# Reading an antibody interface on a Persicobacter hydrolase

The starting design is an antibody Fv modelled against a haloacid dehalogenase-like hydrolase from Persicobacter, possibly a single domain of that protein. All structures and binding effects described here are computed, and none is measured.

Target sequence: MDSTTLVIFDLDNILPPSKYMQHFIPFAFGHKPSWSQDLFFLWKKKLYDFRLISENAYQRSLIKKYFKGINLFVLEEQCKRFFLKKSNLLFPENIRNKIKFHQLLDHQIIFISSLPKNLLYFWCREQSGLILANELEEKNELLTGNLKYNSLDDTLQMHWIKQKITPEYYSEVIVYSDKKENSKEWITYRRP

Starting Fv: VH: QVQLVQSGAEVRKPGASVKVSCKASGDTFNRYGTSWVRQAPGQGLEWMGGIVPGFDEINYAQAFQGRVTITANESTSTAYMELSSLRSEDTAIYYCARDNISREVLDYWGAGTLVTVSS VL: DIQMTQSPSTLSASIGDRVTITCRASEGNTFNLAWYQQKPGKAPKLLIYKAFSLHSGAPSRFSGSGSGTDFTLTISSLQPDDFATYYCQQALGGSFTFGGGTKLEIK

Computed backbone of the complex, before any changes:
């Protein structure tokens, strides 16, 4: 069967970036001796939980604190290990079932996220899907603690879709997102 | 139907580079990836790397990291593989193949490009 | 990187025989194993994807089975056209790995 259906999952609406980071940071850095006294992680989490900082600000603060100065290849190894041991369990079962349904139909699957690509890459490819996401800034193989793109809001995501995907090659496009627009002739928005 | 047309045979001396092209026919180039697989005389298949141009995704096999460069031109639906610092052991047939990402297989193959490295 | 071990490396069989070829991955928990057929001087052709799904145009006498790290390609009744070399292939994270191949020869 020739698949002409494209399926897009907006991962930010499925699992907020902050929740993903809250699991990843302790996994990757919790073995260090100073972790038991890490007040930064606890304090930033409380600020986020009480909605005193935004999702974007929280995510960026964690990346700057924990990723700065880390060798890129070391981080990627941690991402692979996190994928193997933890990451699949973070995604709701109903979402995993929807992914499986589209896999059985041989639909092309694309994931969109504001997280750095490295954190989600292995999970997305295990789902036989491609990913459009933010990137970590690096210099001489060391992470700077900054994201390459200043914002991955709705405008940037639409820009990526238009530049990276040629929708005219698909007879149907399905988008799973809470940021849904009204469905159009060949684009259908669905709740996650 | 999907067809992958590769550039013609090449002869090179040790130390040189070679660049092989693979043009995809039809409108499927941007929906799929392109992989490169080589086969030395009497030997098995060896995956070298692949590219998914629309997603800026490039992967290289560890054995070729640093020597192989894979690129693509979306407007011409053409992928390229360049292998540098050639040695006699690089004499092989080089295939391009379409990566059907949803099935994680190479479902259509080019006819191959013979690259001969001799002094 | 995943390592794939095929056995046997060479197999002799007669027309009409039931033939099995095995492939073992160094790491488990994969379902994305494919089988390819290659005849001399020609590019490989896909036979089986996702361990047991028959590719369009492949003869129904070919079937795949297995899971985890151990996979089998079966030819139920060998035909003259089936004498070829067979490769298994696995993918992880956008990278591919081929087995060493099994040459199926006429007995």
């Amino acid at each position: 069967m020739d698949s002409t259906t494209l399926v897009i999952f907006d991962l930010d609406n499925i699992l907020p970036p902050s929740k993903y980071m809250q699991h990843f940071i302790p996994f990757a850095f919790g073995h260090k001796p100073s972790w038991s006294q890490d007040l930064f992680f606890l304090w930033k989490k409380k600020l986020y939980d009480f909605r005193l900082i935004s999702e974007n600000a929280y995510q960026r603060s964690l990346i700057k604190k924990y990723f700065k100065g880390i060798n890129l290849f070391v981080l990627e190894e941690q991402c692979k290990r996190f994928f193997l041991k933890k990451s699949n369990l973070l995604f709701p079962e109903n979402i995993r079932n929807k992914i499986k349904f589209h896999q059985l139909l041989d639909h092309q699957i694309i994931f969109i996220s504001s997280l750095p690509k490295n954190l989600l890459y292995f999970w997305c490819r295990e789902q036989s899907g491609l990913i459009l996401a933010n990137e970590l800034e690096e210099k001489n193989e060391l992470l700077t603690g900054n994201l390459k793109y200043n914002s991955l809001d709705d405008t940037l995501q639409m820009h990526w879709i238009k530049q990276k995907i040629t929708p005219e090659y698909y007879s149907e496009v399905i988008v799973y997102s809470d940021k849904k627009e009204n469905s159009k002739e060949w684009i259908t928005y669905r709740r996650p | 139907q999907v067809q992958l047309v590769q550039s013609g045979a090449e002869v090179r001396k040790p130390g040189a580079s070679v660049k092989v092209s693979c043009k995809a026919s039809g409108d499927t180039f941007n929906r799929y990836g392109t992989s490169w697989v080589r086969q030395a005389p009497g030997q098995g298949l060896e995956w070298m790397g692949g590219i998914v141009p629309g997603f800026d995704e490039i992967n290289y096999a560890q054995a070729f990291q640093g020597r192989v460069t894979i690129t693509a031109n979306e407007s011409t639906s053409t992928a390229y593989m360049e292998l540098s610092s050639l040695r006699s052991e690089d004499t092989a047939i080089y295939y391009c193949a379409r990566d059907n990402i949803s099935r994680e297989v190479l479902d259509y193959w080019g006819a191959g490009t013979l690259v001969t490295v001799s002094s | 990187d995943i390592q794939m071990t095929q056995s046997p490396s060479t197999l002799s069989a007669s027309i009409g025989d039931r033939v099995t070829i095995t492939c073992r991955a160094s790491e488990g928990n994969t379902f994305n194993l494919a089988w390819y057929q290659q005849k001399p001087g020609k590019a490989p052709k896909l036979l089986i994807y996702k361990a047991f799904s028959l590719h369009s145009g492949a003869p129904s006498r070919f079937s795949g089975s297995g899971s985890g790290t151990d996979f089998t390609l079966t030819i139920s009744s060998l035909q003259p056209d089936d004498f070829a070399t067979y490769y298994c292939q696995q993918a992880l994270g956008g990278s591919f790995t081929f087995g060493g191949g099994t040459k199926l020869e006429i007995k």

Numbering is sequential along each chain. Antibody residues carry the label VH or VL, and unlabelled residues belong to the target.

VH supplies most of the starting interface. In CDR-H1, VH Arg31 hydrogen-bonds to Gln108 and the Ser3 backbone and rests against Tyr169 and Tyr170. In CDR-H2, VH Phe55 covers a hydrophobic patch formed by the strand residues Ile110, Leu130 and Leu132, with VH Val52 and VH Ile101 also touching Leu130. Salt bridges join VH Asp56 to Lys164, VH Glu57 to Arg125, and both VH Arg103 and VL Lys50 to Asp106.

Each step is compared with the parent sequence, meaning the best design so far.

## CDR-H1 and CDR-H2

Step 1 combines VH p.Tyr32His with VH p.Gly54Asp and is predicted to diminish binding sharply, so the parent sequence stays. Neither side chain at VH 32 holds a steady contact, and VH 54 only grazes Lys164 before and after, yet the pose shifts. The contacts do not explain the loss. Glycine permits backbone shapes that other residues resist, so CDR-H2 may be strained.

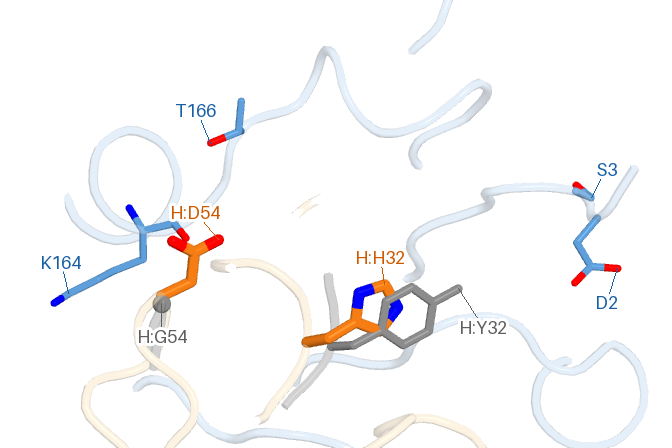
VH p.Tyr32His and VH p.Gly54Asp near Asp2, Ser3, Lys164 and Thr166, with old side chains in gray, new ones in orange and target residues in blue. Each close-up shows one of several predicted models, with close polar atoms joined by dashes; only those that persist from model to model count as bonds in the text.

Step 2 pairs VH p.Gly54Asp with VH p.Glu57Val. This variant is predicted to bind far more weakly and is dropped. No reliable pose emerges. Valine cannot reproduce the hydrogen bond from VH Glu57 to Tyr121 or its salt bridge to Arg125, but the glycine substitution, shared with step 1, could be enough to account for the loss.

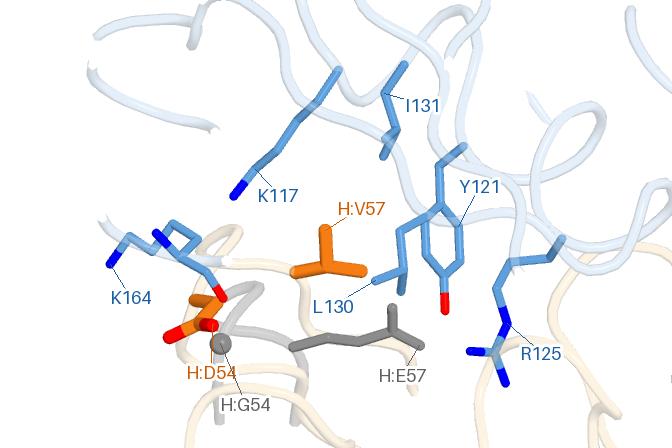
VH p.Gly54Asp and VH p.Glu57Val with Tyr121, Arg125 and Lys164.

Step 3 introduces VH p.Arg31Lys and VH p.Phe55Leu, which together are predicted to diminish binding greatly and are not kept. The model cannot place this variant with confidence. Lysine preserves the charge at VH 31, whereas leucine removes the ring spanning Ile110, Leu130 and Leu132. Poorer coverage of that patch is a plausible cause, though neither substitution is isolated.

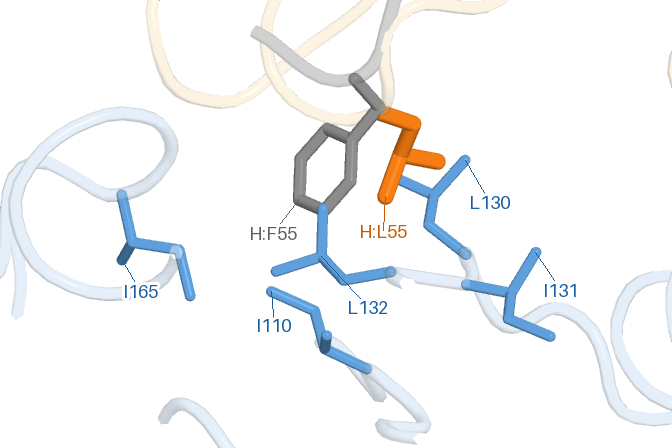
VH p.Phe55Leu, laid onto the pose of the parent sequence, beside Ile110, Leu130 and Leu132.

## CDR-H3 and its neighbouring loops

Step 4 makes VH p.Asp56Ser and VH p.Ile101Arg. Predicted binding is much weaker, and both are discarded. The pose is uncertain, so only the old contacts offer clues. Serine cannot form a salt bridge with Lys164, and arginine puts a long, charged side chain where isoleucine lay against Leu130. With Arg125 also nearby, that spot may be poorly suited to a positive charge.

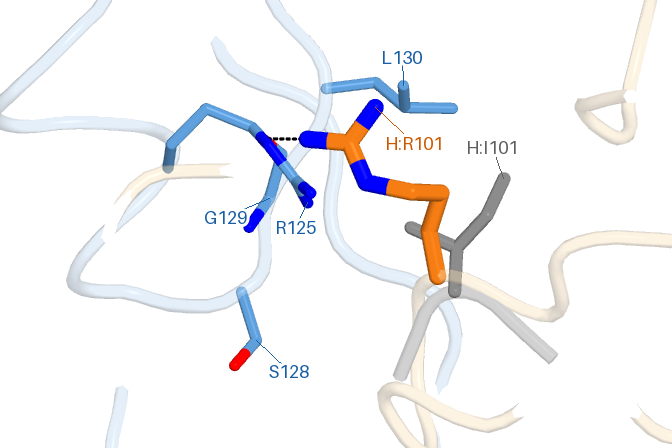
VH p.Ile101Arg with Arg125, Ser128, Gly129 and Leu130.

Step 5 joins VH p.Tyr32His to VH p.Arg103Asn and leaves predicted binding about level, so the parent sequence stands. VH Asn103 gives up arginine's packing and salt bridge with Asp106. Meanwhile, VH His32 hydrogen-bonds to Asp2, VH Arg98 gains a salt bridge to the same residue, and the VH Gly54 backbone bonds to Lys164. These gains may offset the loss. Histidine at VH 32 therefore seems unlikely to explain step 1 by itself.

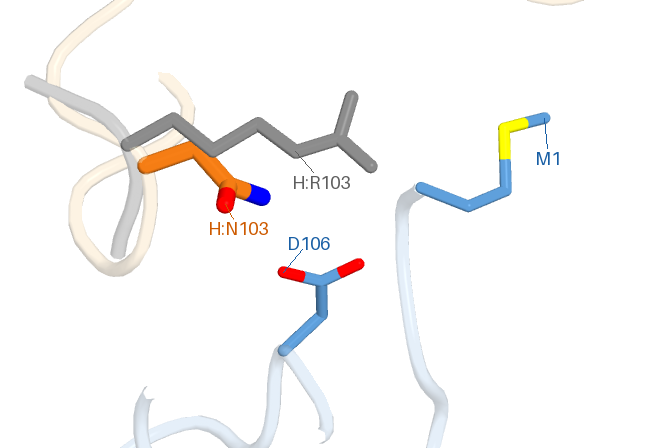
VH p.Arg103Asn near Met1 and Asp106.

Step 6 tests VH p.Ser102Glu alone. It is predicted to bind far more weakly and is set aside. The original serine lies just within reach of Asp106, His107 and Ser128, while the variant has no dependable pose. Glutamate may crowd this space and repel Asp106. Even a residue with little direct contact can have little freedom to change.

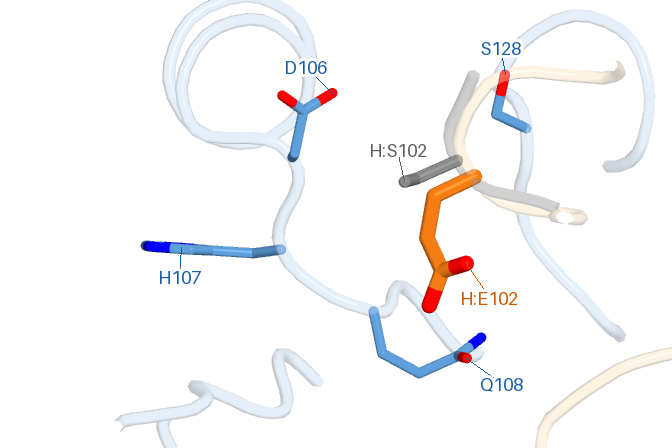
VH p.Ser102Glu among Asp106, His107, Gln108 and Ser128.

## The target's N-terminus and the CDR-H2 surface

Step 7 brings together VH p.Arg31Lys and VH p.Tyr32His. The pair is predicted to boost binding, and this variant becomes the parent sequence. VH Lys31 keeps the hydrogen bond to the Ser3 backbone and the packing against Tyr169 and Tyr170, and it now packs against Gln108 in place of bonding to it.

As in step 5, VH His32 and VH Arg98 engage Asp2, but here the arginine at VH 103 is retained. Securing the acidic Asp2 plausibly helps, despite bringing it near the like charge of VH Asp107. The credit belongs to the pair, although lysine's presence here makes the leucine a likelier cause of the loss in step 3.

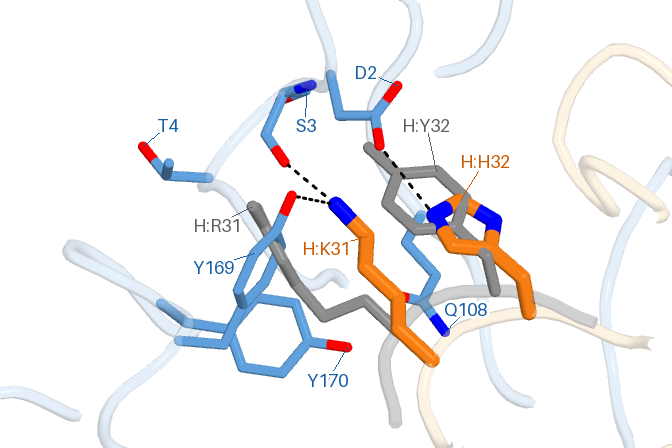
VH p.Arg31Lys and VH p.Tyr32His with Asp2, Ser3, Gln108, Tyr169 and Tyr170.

Step 8 substitutes VH p.Glu57Phe, with little predicted effect on binding, and the parent sequence is retained. The ring trades glutamate's polar bonds to Tyr121 and Arg125 for packing against Lys117, Asn118, Tyr121 and Phe122. The pose shifts: VH Asp99 takes up a salt bridge with Arg125, while CDR-H1 loses its hydrogen bonds to Asp2 and Ser3. Better packing in one loop appears to be paid for in another.

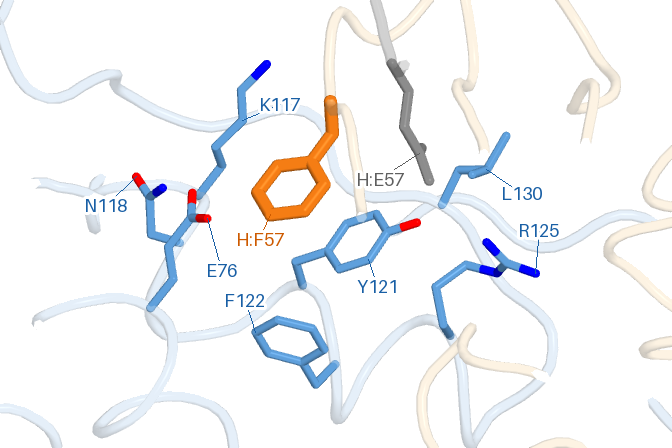
VH p.Glu57Phe with Lys117, Asn118, Tyr121, Phe122 and Arg125.

Step 9 combines VH p.Gly54Gln with VH p.Phe55Tyr and is predicted to diminish binding severely, so neither is carried forward. Locally, the contacts look reasonable: VH Gln54 hydrogen-bonds to Thr166 and the Lys164 backbone, and VH Tyr55 still covers the hydrophobic patch. However, the VH 55 backbone loses its bond to Lys117, VH Val52 leaves Leu130, and VH His32 releases Asp2. Replacing the glycine or adding a hydroxyl at a nonpolar patch may unsettle the wider fit.

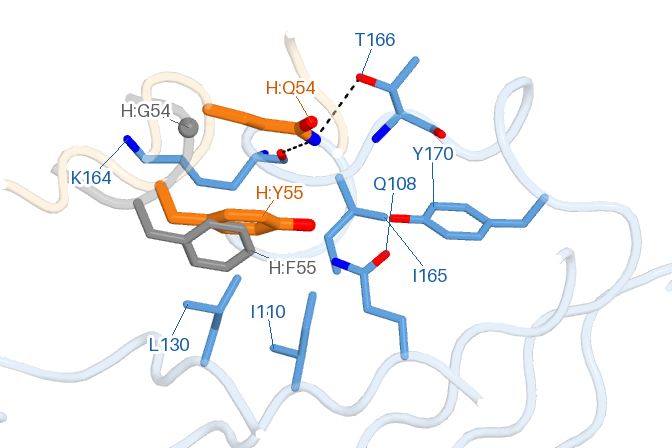
VH p.Gly54Gln and VH p.Phe55Tyr with Ile110, Leu130, Lys164 and Thr166.

## Around Ser128 and Leu130

Step 10 makes VH p.Glu104Gln in CDR-H3. The variant is predicted to bind more tightly and becomes the parent sequence. Glutamine keeps glutamate's hydrogen bond and packing with Ser128 and adds hydrogen bonds to the backbone of Arg125 and Glu126, at the end of a helix.

The likely reason is that an amide can donate hydrogen bonds to backbone carbonyls, which a charged carboxylate cannot. The substitution also removes a negative charge near Glu126. Nearby, Arg125 gains a salt bridge with VH Asp99 and packing from VH Ile101, although the VL Gly93 backbone loses its bond to Tyr121.

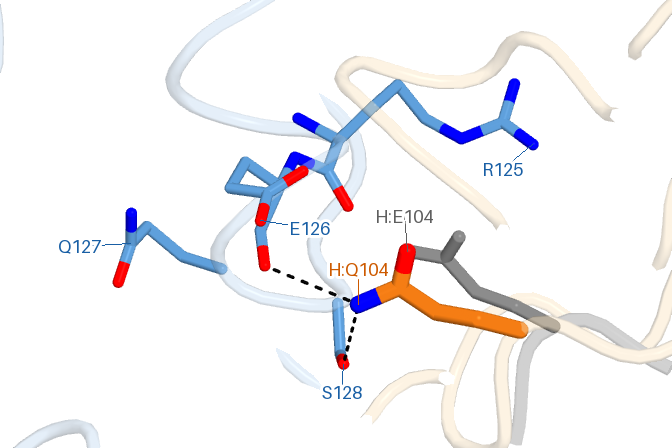
VH p.Glu104Gln beside Arg125, Glu126, Gln127 and Ser128.

Step 11 pairs VH p.Asn30Ser with VH p.Ile101Val. Predicted binding is essentially unchanged, and the parent sequence remains. VH 30 has no stable contact in either form. VH Val101 preserves the packing against Arg125, Gly129 and Leu130 and also touches Ser128. Taken with step 4, this suggests that a compact hydrophobic side chain suits the position.

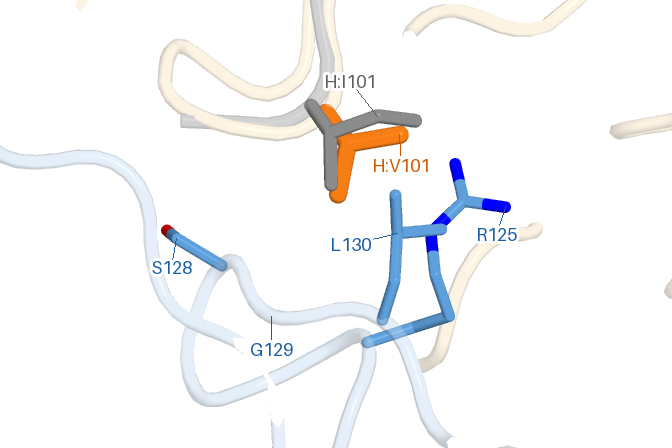
VH p.Ile101Val with Arg125, Ser128, Gly129 and Leu130.

Step 12 tests VH p.Phe55Ile, which is predicted to diminish binding and is not adopted. Isoleucine still touches Leu130 and Leu132, but the contact with Ile110 and the backbone bond to Lys117 disappear, as does the packing of VH Lys31 against Tyr169. New hydrogen bonds to Tyr121 do not appear to compensate. Hydrophobicity alone seems insufficient, and the reach of the phenyl ring probably matters.

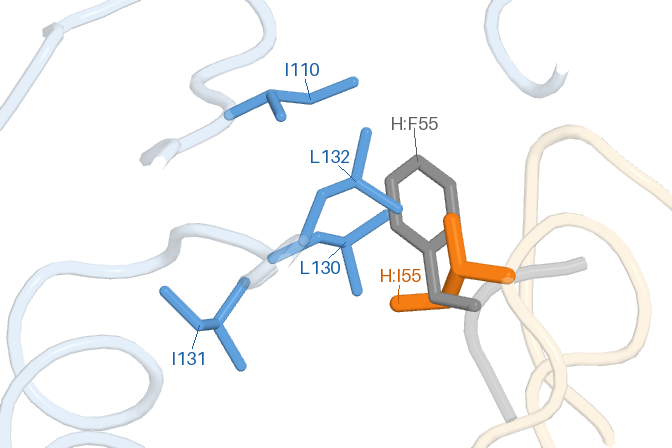
VH p.Phe55Ile against Ile110, Leu130 and Leu132.

## The polar side of CDR-H2

Step 13 introduces VH p.Glu57Thr and is predicted to bind about as well as the parent sequence, which stays in place. Threonine still packs against Tyr121 but loses the Arg125 salt bridge and a hydrogen bond to the Ile131 backbone. The salt bridges from VH Arg98 to Asp2 and VL Lys50 to Asp106 also lapse. The contacts leave the even result unexplained, but together with step 8 it suggests that VH 57 needs no charge.

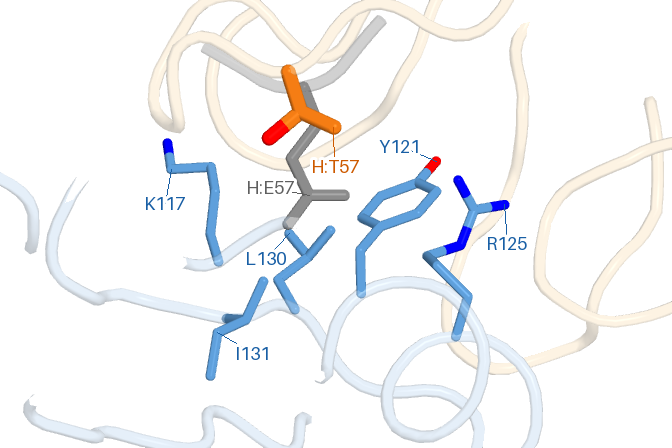
VH p.Glu57Thr with Tyr121, Arg125 and Ile131.

Step 14 substitutes VH p.Asp56Phe. Predicted binding holds roughly steady, so the aspartate is kept. Phenylalanine gives up the Lys164 salt bridge, but it also removes a like charge near Glu135 and packs against Leu156 and Gln157. The backbone bond to Lys117 survives. These effects may cancel, which makes the lost salt bridge a less convincing explanation for step 4.

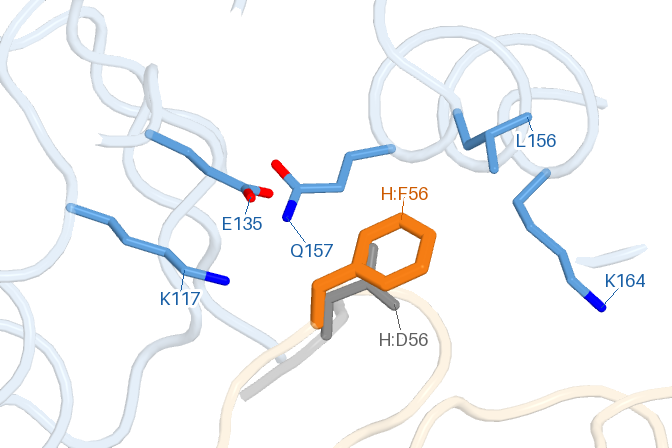
VH p.Asp56Phe with Lys117, Glu135, Leu156, Gln157 and Lys164.

## VL and the adjoining CDR-H3

Step 15 combines VH p.Gln104Asn with VL p.Gly93Ser in CDR-L3. The variant is predicted to bind more weakly and is dropped. VH Asn104 still hydrogen-bonds to Ser128 but loses its packing there and its bonds to the Arg125 and Glu126 backbone. VL Ser93 exchanges glycine's backbone bond to Glu126 for contacts with Tyr121 and Phe122. Asparagine is probably too short for the amide's role seen in step 10, though the serine may contribute to the loss.

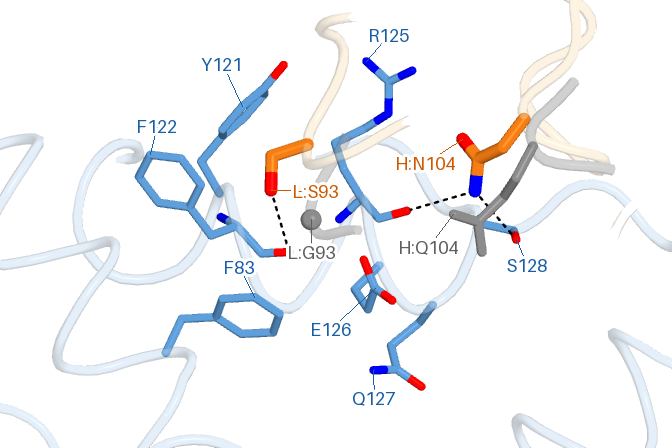
VH p.Gln104Asn and VL p.Gly93Ser with Tyr121, Phe122, Arg125, Glu126 and Ser128.

Step 16 makes VL p.Tyr49Phe in the framework and VL p.Ser56Glu in CDR-L2. Predicted binding is comparable, and the parent sequence is unchanged. VL 49 loses a faint contact with Asp106, while VL Glu56 just brushes Met1. Elsewhere, hydrogen bonds form with Tyr121 as VH Ile101 loses some packing. Both substituted positions seem too peripheral to matter much.

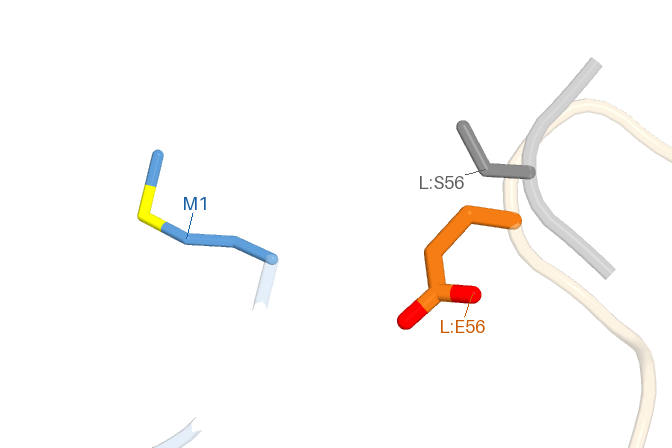
VL p.Ser56Glu near Met1.

## The resulting complex

The best design is the one from step 10, carrying VH p.Arg31Lys, VH p.Tyr32His and VH p.Glu104Gln. It is predicted to bind far more tightly than the starting Fv, and its interface is modelled with confidence.

Final Fv: VH: QVQLVQSGAEVRKPGASVKVSCKASGDTFNKHGTSWVRQAPGQGLEWMGGIVPGFDEINYAQAFQGRVTITANESTSTAYMELSSLRSEDTAIYYCARDNISRQVLDYWGAGTLVTVSS VL: DIQMTQSPSTLSASIGDRVTITCRASEGNTFNLAWYQQKPGKAPKLLIYKAFSLHSGAPSRFSGSGSGTDFTLTISSLQPDDFATYYCQQALGGSFTFGGGTKLEIK

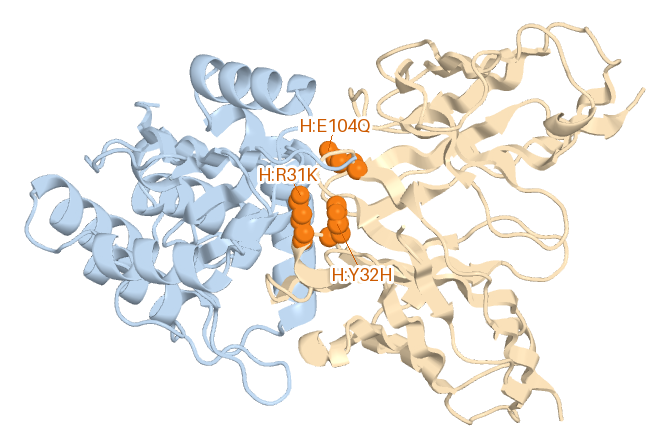
The whole final complex, with the target in pale blue, the Fv in pale orange and the side chains that differ from the start as orange spheres.

## What the target favors

The predictions favor a hydrophobic centre, with phenylalanine at VH 55 across Ile110, Leu130 and Leu132, and isoleucine or valine at VH 101. Around it, they favor a long, neutral amide at VH 104 that reaches the Arg125 and Glu126 backbone, and lysine and histidine together at VH 31 and 32, facing Tyr169, Tyr170 and Asp2. VH Arg103 is probably worth keeping opposite Asp106. VH 56 and 57 are more permissive, as each can trade its charge for packing at little predicted cost.

The predictions argue against glutamate at VH 102 and isoleucine at VH 55. With less certainty, because these substitutions come only in pairs, they also disfavor replacing VH Gly54, leucine or tyrosine at VH 55, arginine at VH 101 and a shorter amide at VH 104.